Designing a minibinder against a Rho-GAP domain

A helical surface that mixes leucines, isoleucines and aromatic rings with charged and hydroxyl-bearing residues poses a chemical problem. A binder must cover the nonpolar groups with side chains of suitable shape without stranding polar groups away from water. Here that surface belongs to a Rho-GAP domain-containing protein from Euteleosteomorpha.

Target sequence: MLNHIVLTAACCLFIQSDSSSVKILRQGAKVSPEPIIQTLVTESEAMVKCVFGVALETLKEDGQMVCGIPLVLKDMVEYLDNNGMNHRGLFRLCGSVARMRQLRQRWDKGERVDLQHEADVSTVASLLKLFLRELPVPIVPEAQRKQLILSLTGTNKSWSSLRENLCHFPNDNLTILSYLIYFLSRVATHSQSNHMPMENLATIFGPCIFQ

Starting binder, 73 residues in three helices: QAFFYYLLLYLIKKLGKPLEKFFDNVLNDDDPDAFDAFFEAFDDDDDDDDDDDDDDDEDEFIIRRIRKYAKQL

Folding the sequences together gives this model.
Amino acid sequence: MLNHIVLTAACCLFIQSDSSSVKILRQGAKVSPEPIIQTLVTESEAMVKCVFGVALETLKEDGQMVCGIPLVLKDMVEYLDNNGMNHRGLFRLCGSVARMRQLRQRWDKGERVDLQHEADVSTVASLLKLFLRELPVPIVPEAQRKQLILSLTGTNKSWSSLRENLCHFPNDNLTILSYLIYFLSRVATHSQSNHMPMENLATIFGPCIFQ
Amino acid sequence: QAFFYYLLLYLIKKLGKPLEKFFDNVLNDDDPDAFDAFFEAFDDDDDDDDDDDDDDDEDEFIIRRIRKYAKQL
Repeated sequence: MLNHIVLTAACCLFIQSDSSSVKILRQGAKVSPEPIIQTLVTESEAMVKCVFGVALETLKEDGQMVCGIPLVLKDMVEYLDNNGMNHRGLFRLCGSVARMRQLRQRWDKGERVDLQHEADVSTVASLLKLFLRELPVPIVPEAQRKQLILSLTGTNKSWSSLRENLCHFPNDNLTILSYLIYFLSRVATHSQSNHMPMENLATIFGPCIFQ
Repeated sequence: QAFFYYLLLYLIKKLGKPLEKFFDNVLNDDDPDAFDAFFEAFDDDDDDDDDDDDDDDEDEFIIRRIRKYAKQL
């Protein structure tokens, strides 16, 4: 139940802090006697694998997720955590459409994008919203959206019904929703600097999350 | 539309602190109290039902708006 969200988040943090174990294994790739030269030449792995507009299941199959969180989403959230929390009008001000499309295209070609050196706060904030809007299935899928509406329409114990409905979400959707809620709550704690209290965030992100 | 606004507003308001506390405790190798706080946000306690609330007239206002707009869908 909620312990799953805990374990998923801890797994993500553990992977992040223990990357050296993974690197050692990858650097020992010569243990695998495959055509090494061919692997090096055609490396650009993911070179034909899009990142935007792609279902979560496909991102997972393509190795573009870690512990239920899309890698591109994690990069954007971490960038905004480090650079955007005191940015006035965060999420309200739009980045350059041309710059957003350029960075999106680079991700969709399998290129690495160093947000710290290549992006700005408004561009990353706009790309985050674009990523959520372009998911073929929203973070809260239609079936779960309908169940939330039904359960919250009808009963005095609407909030225990909310908890119960959330526990039945698909694991990755619940993980991503929780990750976003936690991130948005952090943005709201900086509202004196960024002017984005939770009311503004709910206005902006409702369509992104529920489509 | 209005339903999703108020639902998301409620989720950010009520779950943000438990999730923050939860992630902070996980990072710091945790504290048993993290789980208690996280579950309290969903259940408010076993007397449920917010009767003794108090924390916030805003919460009750938001809940009424959620119900109002859920019925319109």

All structures here are models of the binder with its target, and every binding outcome is predicted from them, not measured. Changes always refer to binder residues. Each variant is made from, and compared with, the parent sequence, meaning the best design up to that point.

What does L7F/L19I, in the binder's first helix, do to binding?

Result: The pair is predicted to be severely damaging. In the parent, L7 touches target L162 and F210, and L19 touches target I181 and Y182. The variant cannot be placed reliably, so its contacts are unknown. Both changes keep nonpolar character, which suggests that shape matters in at least one of these places.

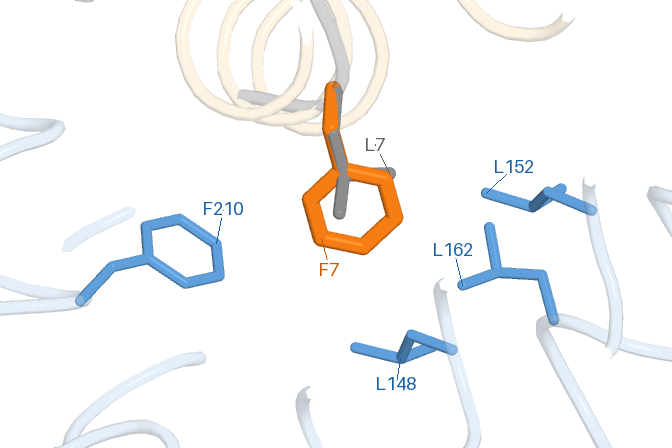
L7F near target L152, L162 and F210, with the old side chain gray, the new one orange and target residues blue. These views use one predicted model apiece and draw its polar contacts as dashes; the text counts only contacts that most of the models share.

How does P18R/R67K, in the first and third helices, fare?

Result: The prediction is advantageous. P18 has no consistent target contact, whereas R18 lies against target W159. R67 hydrogen-bonds to the backbone of target N156, while K67 rests on target T153 instead. Arginine suits an aromatic neighbor, and removing proline may steady the helix, but the binder also repositions, so the cause is uncertain. Both changes are carried forward.

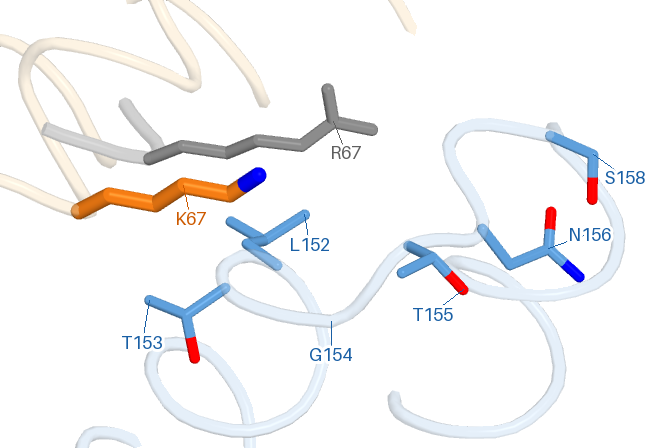
R67K with target L152, T153 and N156.

What follows from R18W/D43Y?

Result: The changes are predicted to be tolerated, with no clear gain, and the parent stays. W18 keeps the contact with target W159 and adds target I5. In the second helix, Y43 gives up the aspartate's salt bridge and backbone hydrogen bond to target R163 and meets target N3. That salt bridge appears dispensable, or its loss is offset.

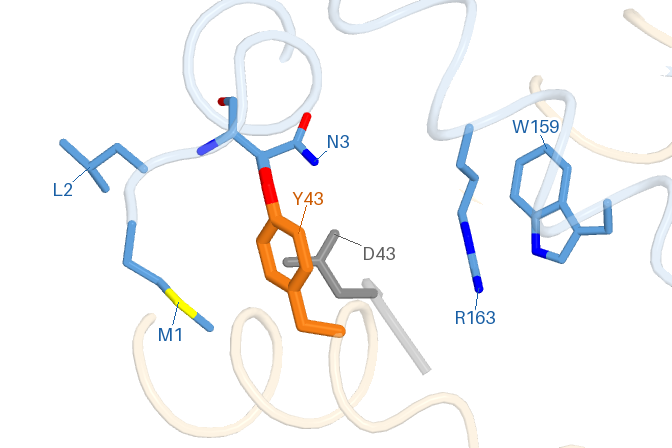
D43Y with target N3, W159 and R163.

What is the effect of L8E/L19F/K67L?

Result: A severely damaging effect is predicted, and no dependable complex emerges. The parent's L8 sits among target A202, F205, G206 and I209, where a glutamate would probably bury its charge without a partner. However, L19 at target Y182 and K67 at target T153 also change, so glutamate cannot take the blame alone.

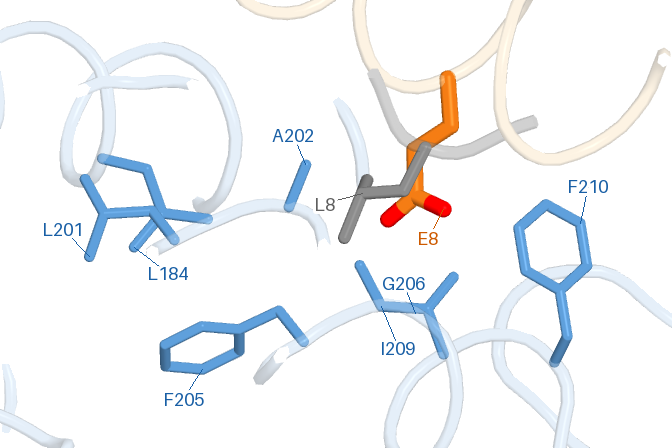
L8E among target A202, F205, G206 and I209.

How does the binder respond to L15V/L73W?

Result: This variant is predicted to be severely damaging, and its position on the target is unresolved. The parent's L15 contacts target W159 and I181, while the terminal L73 only grazes target I149. Valine is shorter and less favorable in a helix, making it a plausible cause, though the bulky tryptophan may contribute.

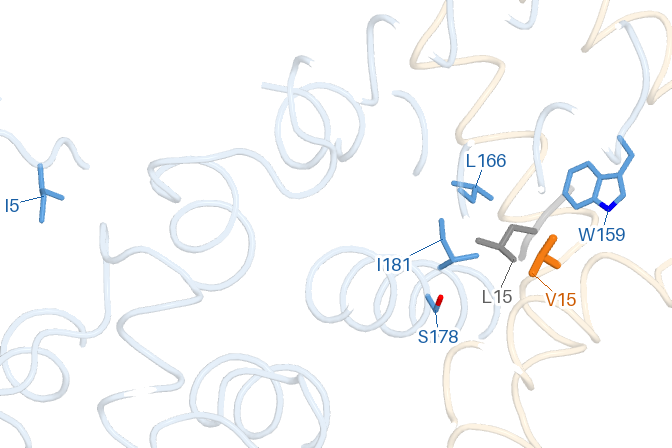
L15V with target W159, L166 and I181.

What happens with L7M/L11M/F39H?

Result: The set is predicted to be tolerated, leaving the parent in place. M7 keeps target F210 but exchanges R145 and I149 for L152. M11 retains target L162 and L177 and adds F210. H39 loses the phenylalanine's contacts with target N3, V6 and L7. Flexible, nonpolar methionine seems able to stand in for both leucines.

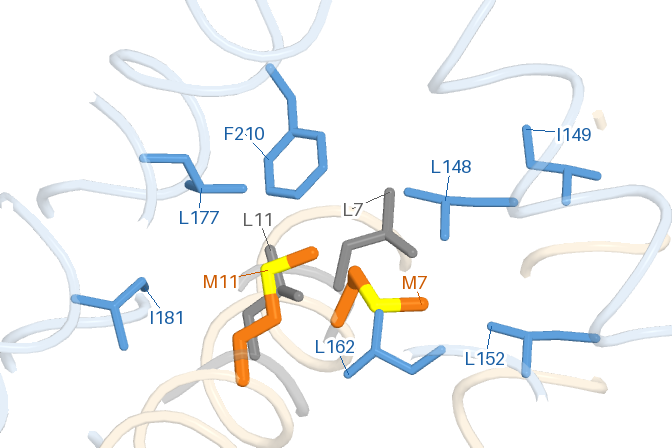
L7M and L11M with target L152, L162, L177 and F210.

How does L8F/L11I/F23H compare with the parent?

Result: It is predicted to be damaging. F8 keeps the leucine's partners and adds target I181, L184 and F210, but I11 only brushes the target L162 and L177 that L11 contacts. H23 hydrogen-bonds to target Y182 while losing target A10 and F14. The binder moves too, so wider contact at one position may cost fit elsewhere.

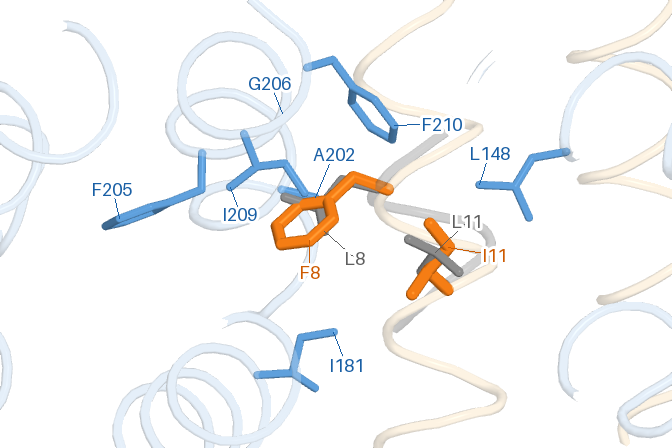
L8F and L11I with target I181, F205, I209 and F210.

What do the models make of R18V/F42L?

Result: They predict a damaging effect. Both original residues touch target W159, and F42 also makes a backbone hydrogen bond to it and contacts target V6. L42 meets target L2 instead, which V18 only skims. Withdrawing from the broad tryptophan ring is a reasonable explanation.

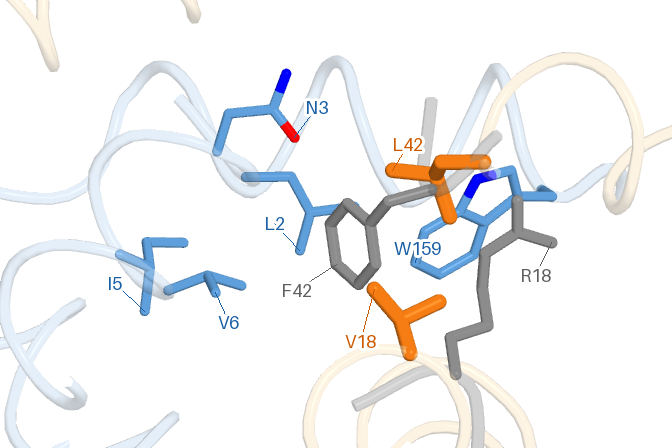
R18V and F42L with target L2, V6 and W159.

What is the outcome of F3L/F38N?

Result: These changes are predicted to be advantageous, and both join the parent sequence. L3 touches target I149 as F3 does, and neither residue at binder position 38 engages the target consistently. Binder I66 gains contact with target I149, but other contacts disappear, so the interface does not clearly explain the improvement.

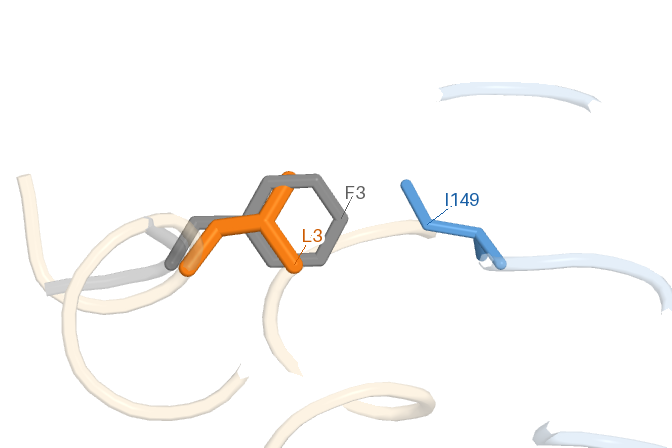
F3L beside target I149.

What comes of E20M/D43M/I63L, with a change in each helix?

Result: The combination is predicted to be advantageous and becomes the parent. M20 stays against target Y182, S185 and R186, without the glutamate's hydrogen bonds to target S185 and T189. M43 remains on target R163, exchanging a salt bridge for a backbone hydrogen bond. L63 settles against target L152 and K157, which I63 only grazes, and binder E60 gains a salt bridge to that lysine. The hydrocarbon stems of arginine and lysine can accept nonpolar neighbors, which may help, but no change is isolated.

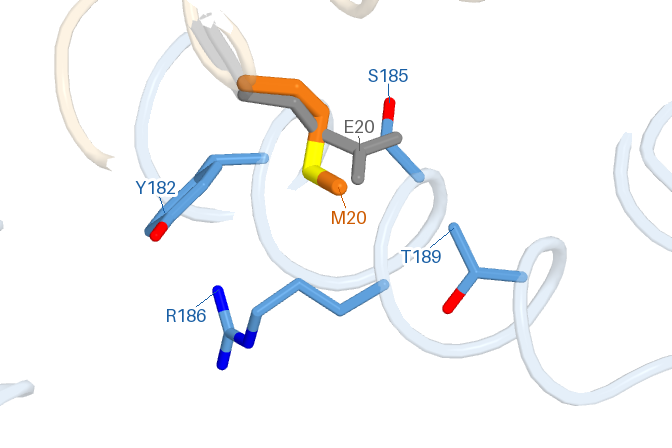
E20M with target Y182, S185, R186 and T189.

How does L8M/F22Y/K67L perform?

Result: The predicted effect is severely damaging. M8 keeps the leucine's partners and adds target I181 and F210, position 22 stays clear of the target, and L67 touches target T153 as K67 does. Binder I12 trades target L184 and M198 for L201 and A202, but the contacts hardly account for so large a decline. K67L also occurs in an earlier variant with this outcome, though never alone.

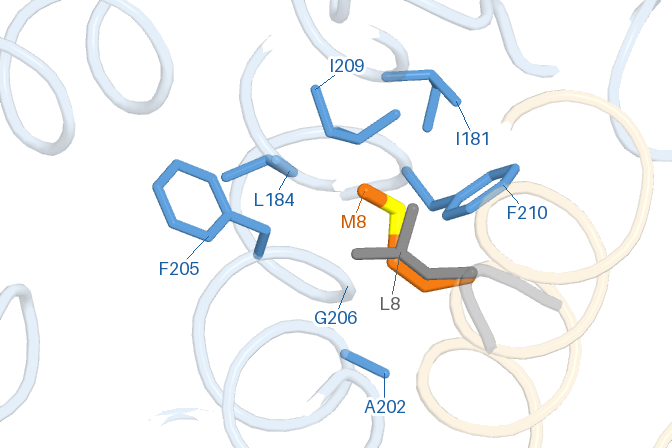
L8M among target I181, A202, F205, I209 and F210.

What does L8F/F23H/D30P do?

Result: It is predicted to be tolerated, and the parent is retained. F8 extends to target I181, L184 and L201. H23 keeps target Y182, loses A9 and hydrogen-bonds to target T8 and the H4 backbone. Loop position 30 is off the interface before and after. The earlier decline with L8F/F23H may therefore reflect L11I, although the parent and D30P also differ.

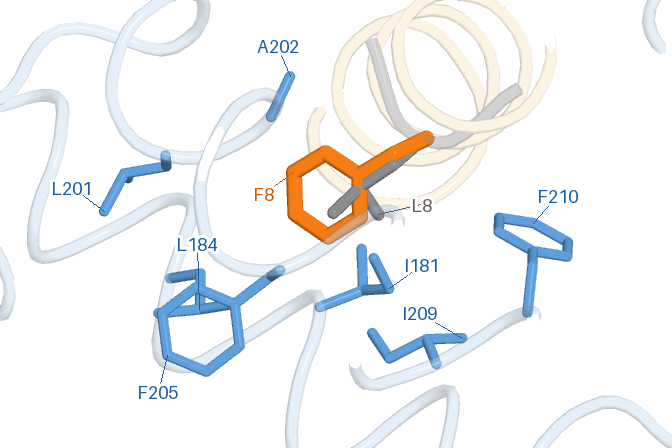
L8F among target I181, L184, L201 and F205.

What is predicted for L19F/F22L/L27A?

Result: The modeled outcome is severely damaging. F19 meets the same target S178, I181 and Y182 as L19. L22 newly grazes target V6, and A27 loses a faint contact with target Y182. Nearby, binder L11 loses target L177 and binder L15 loses target I181, so the larger ring may disturb its neighbors. Every variant replacing L19 fares much worse, though each carries other changes.

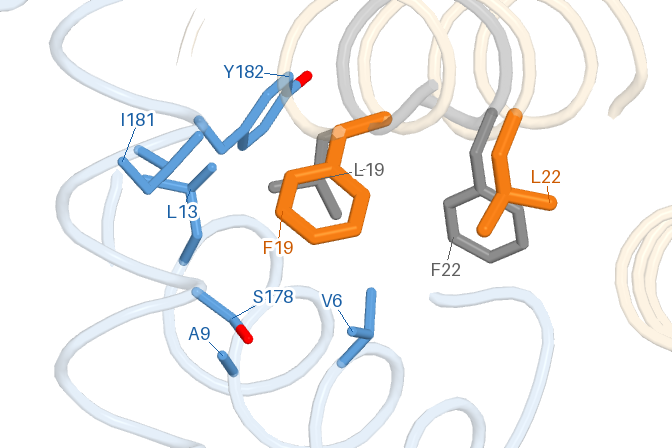
L19F and F22L with target V6, S178, I181 and Y182.

What happens on introducing M20D/F42N?

Result: A damaging effect is predicted. D20 hydrogen-bonds to target S185 but lacks methionine's contact with target Y182 and R186. N42 loses the phenylalanine's contact and backbone hydrogen bond with target W159, and the binder sits differently. These short polar residues probably cover too little surface.

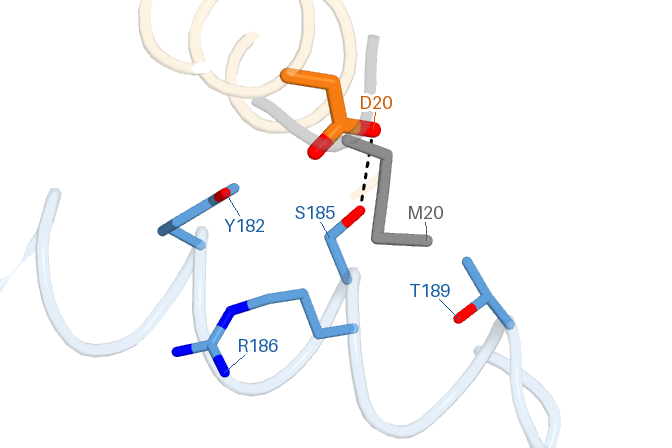
M20D with target Y182, S185 and R186.

How does Y10F/F23Q affect the complex?

Result: The pair is predicted to be damaging. F10 keeps target L152 and adds S158 and L162, while Q23 keeps target Y182 but loses A9. Farther away, binder D45 loses its hydrogen bond to the target W159 backbone, and binder E60 loses its salt bridge. Either the missing hydroxyl at 10 or the missing ring at 23 could be responsible.

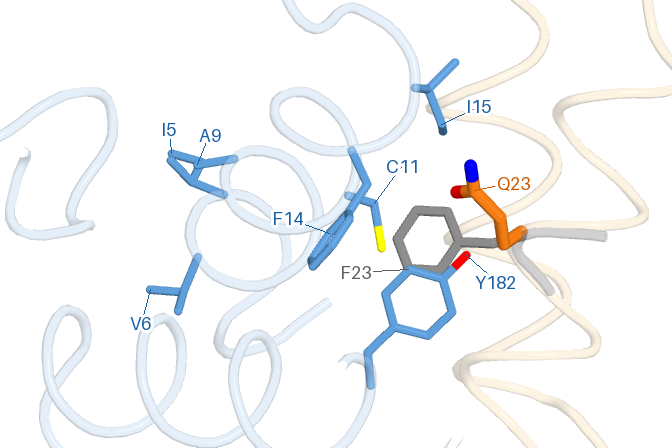
F23Q with target A9 and Y182.

What is the effect of F4Y/R18K/M20Q?

Result: All three together are predicted to be tolerated, and the parent stands. Y4 keeps target R145, G206, F210 and Q211 and adds a hydrogen bond to R145. K18 touches target W159 as arginine does. Q20 retains methionine's partners and hydrogen-bonds to target S185. Similar size seems to preserve the fit, while the added hydrogen bonds bring no evident net benefit.

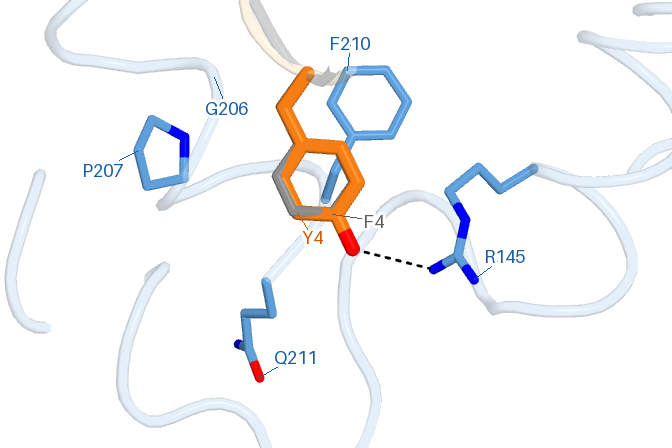
F4Y with target R145, G206, F210 and Q211.

How does L11K/R18A/D44N fare?

Result: It is predicted to be severely damaging, with no trustworthy binding arrangement. In the parent, L11 contacts target L162 and L177, R18 contacts target W159, and loop residue D44 lightly touches target W159 and R163. A charge among leucines is a likely liability, and alanine would cover little of the tryptophan.

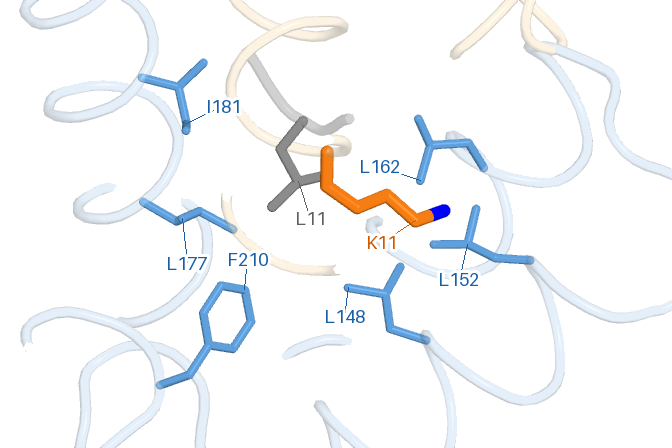
L11K, overlaid on the parent's pose, with target L162, L177 and F210.

The best design overall carries F3L/P18R/E20M/F38N/D43M/I63L/R67K. It is predicted to be far better than the start, and its interface is modeled with confidence.

Final sequence: QALFYYLLLYLIKKLGKRLMKFFDNVLNDDDPDAFDANFEAFMDDDDDDDDDDDDDDEDEFILRRIKKYAKQL

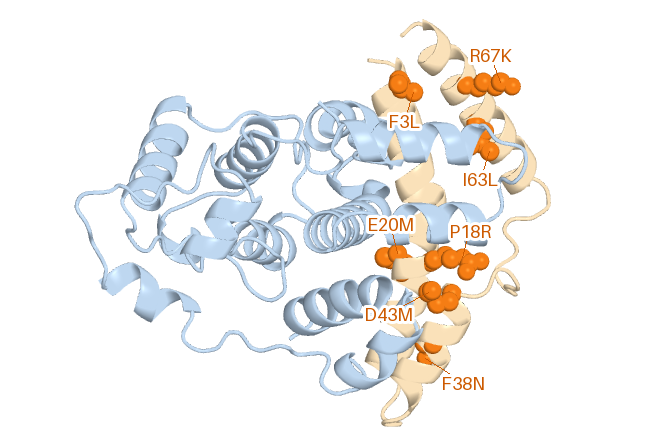
The final complex, with the target pale blue, the binder pale orange and side chains that differ from the start as orange spheres.

The predictions favor a nonpolar face on the binder's first helix, though the grouped changes make individual preferences provisional. Binder L7, L8, L11, I12, L15 and L19 carry its center, against target F210, F205, L177, L184, L166 and I181. Leucine is the best-supported choice at 15 and 19, while methionine can serve at 7 and 11 and phenylalanine at 8. Variants placing charge at 8 or 11, or beta-branched residues at 11, 15 or 19, all decline.

Around that center, the models favor an aromatic ring at binder position 4 for target F210, and a long or broad side chain at 18 with phenylalanine at 42 for target W159. Near target Y182, they favor methionine or glutamine at 20 and a ring at 23. The best design also sets M43 against target R163, L63 against target L152 and K67 against target T153. The predictions argue against shortening 18, 20 or 42, and against leucine at 67.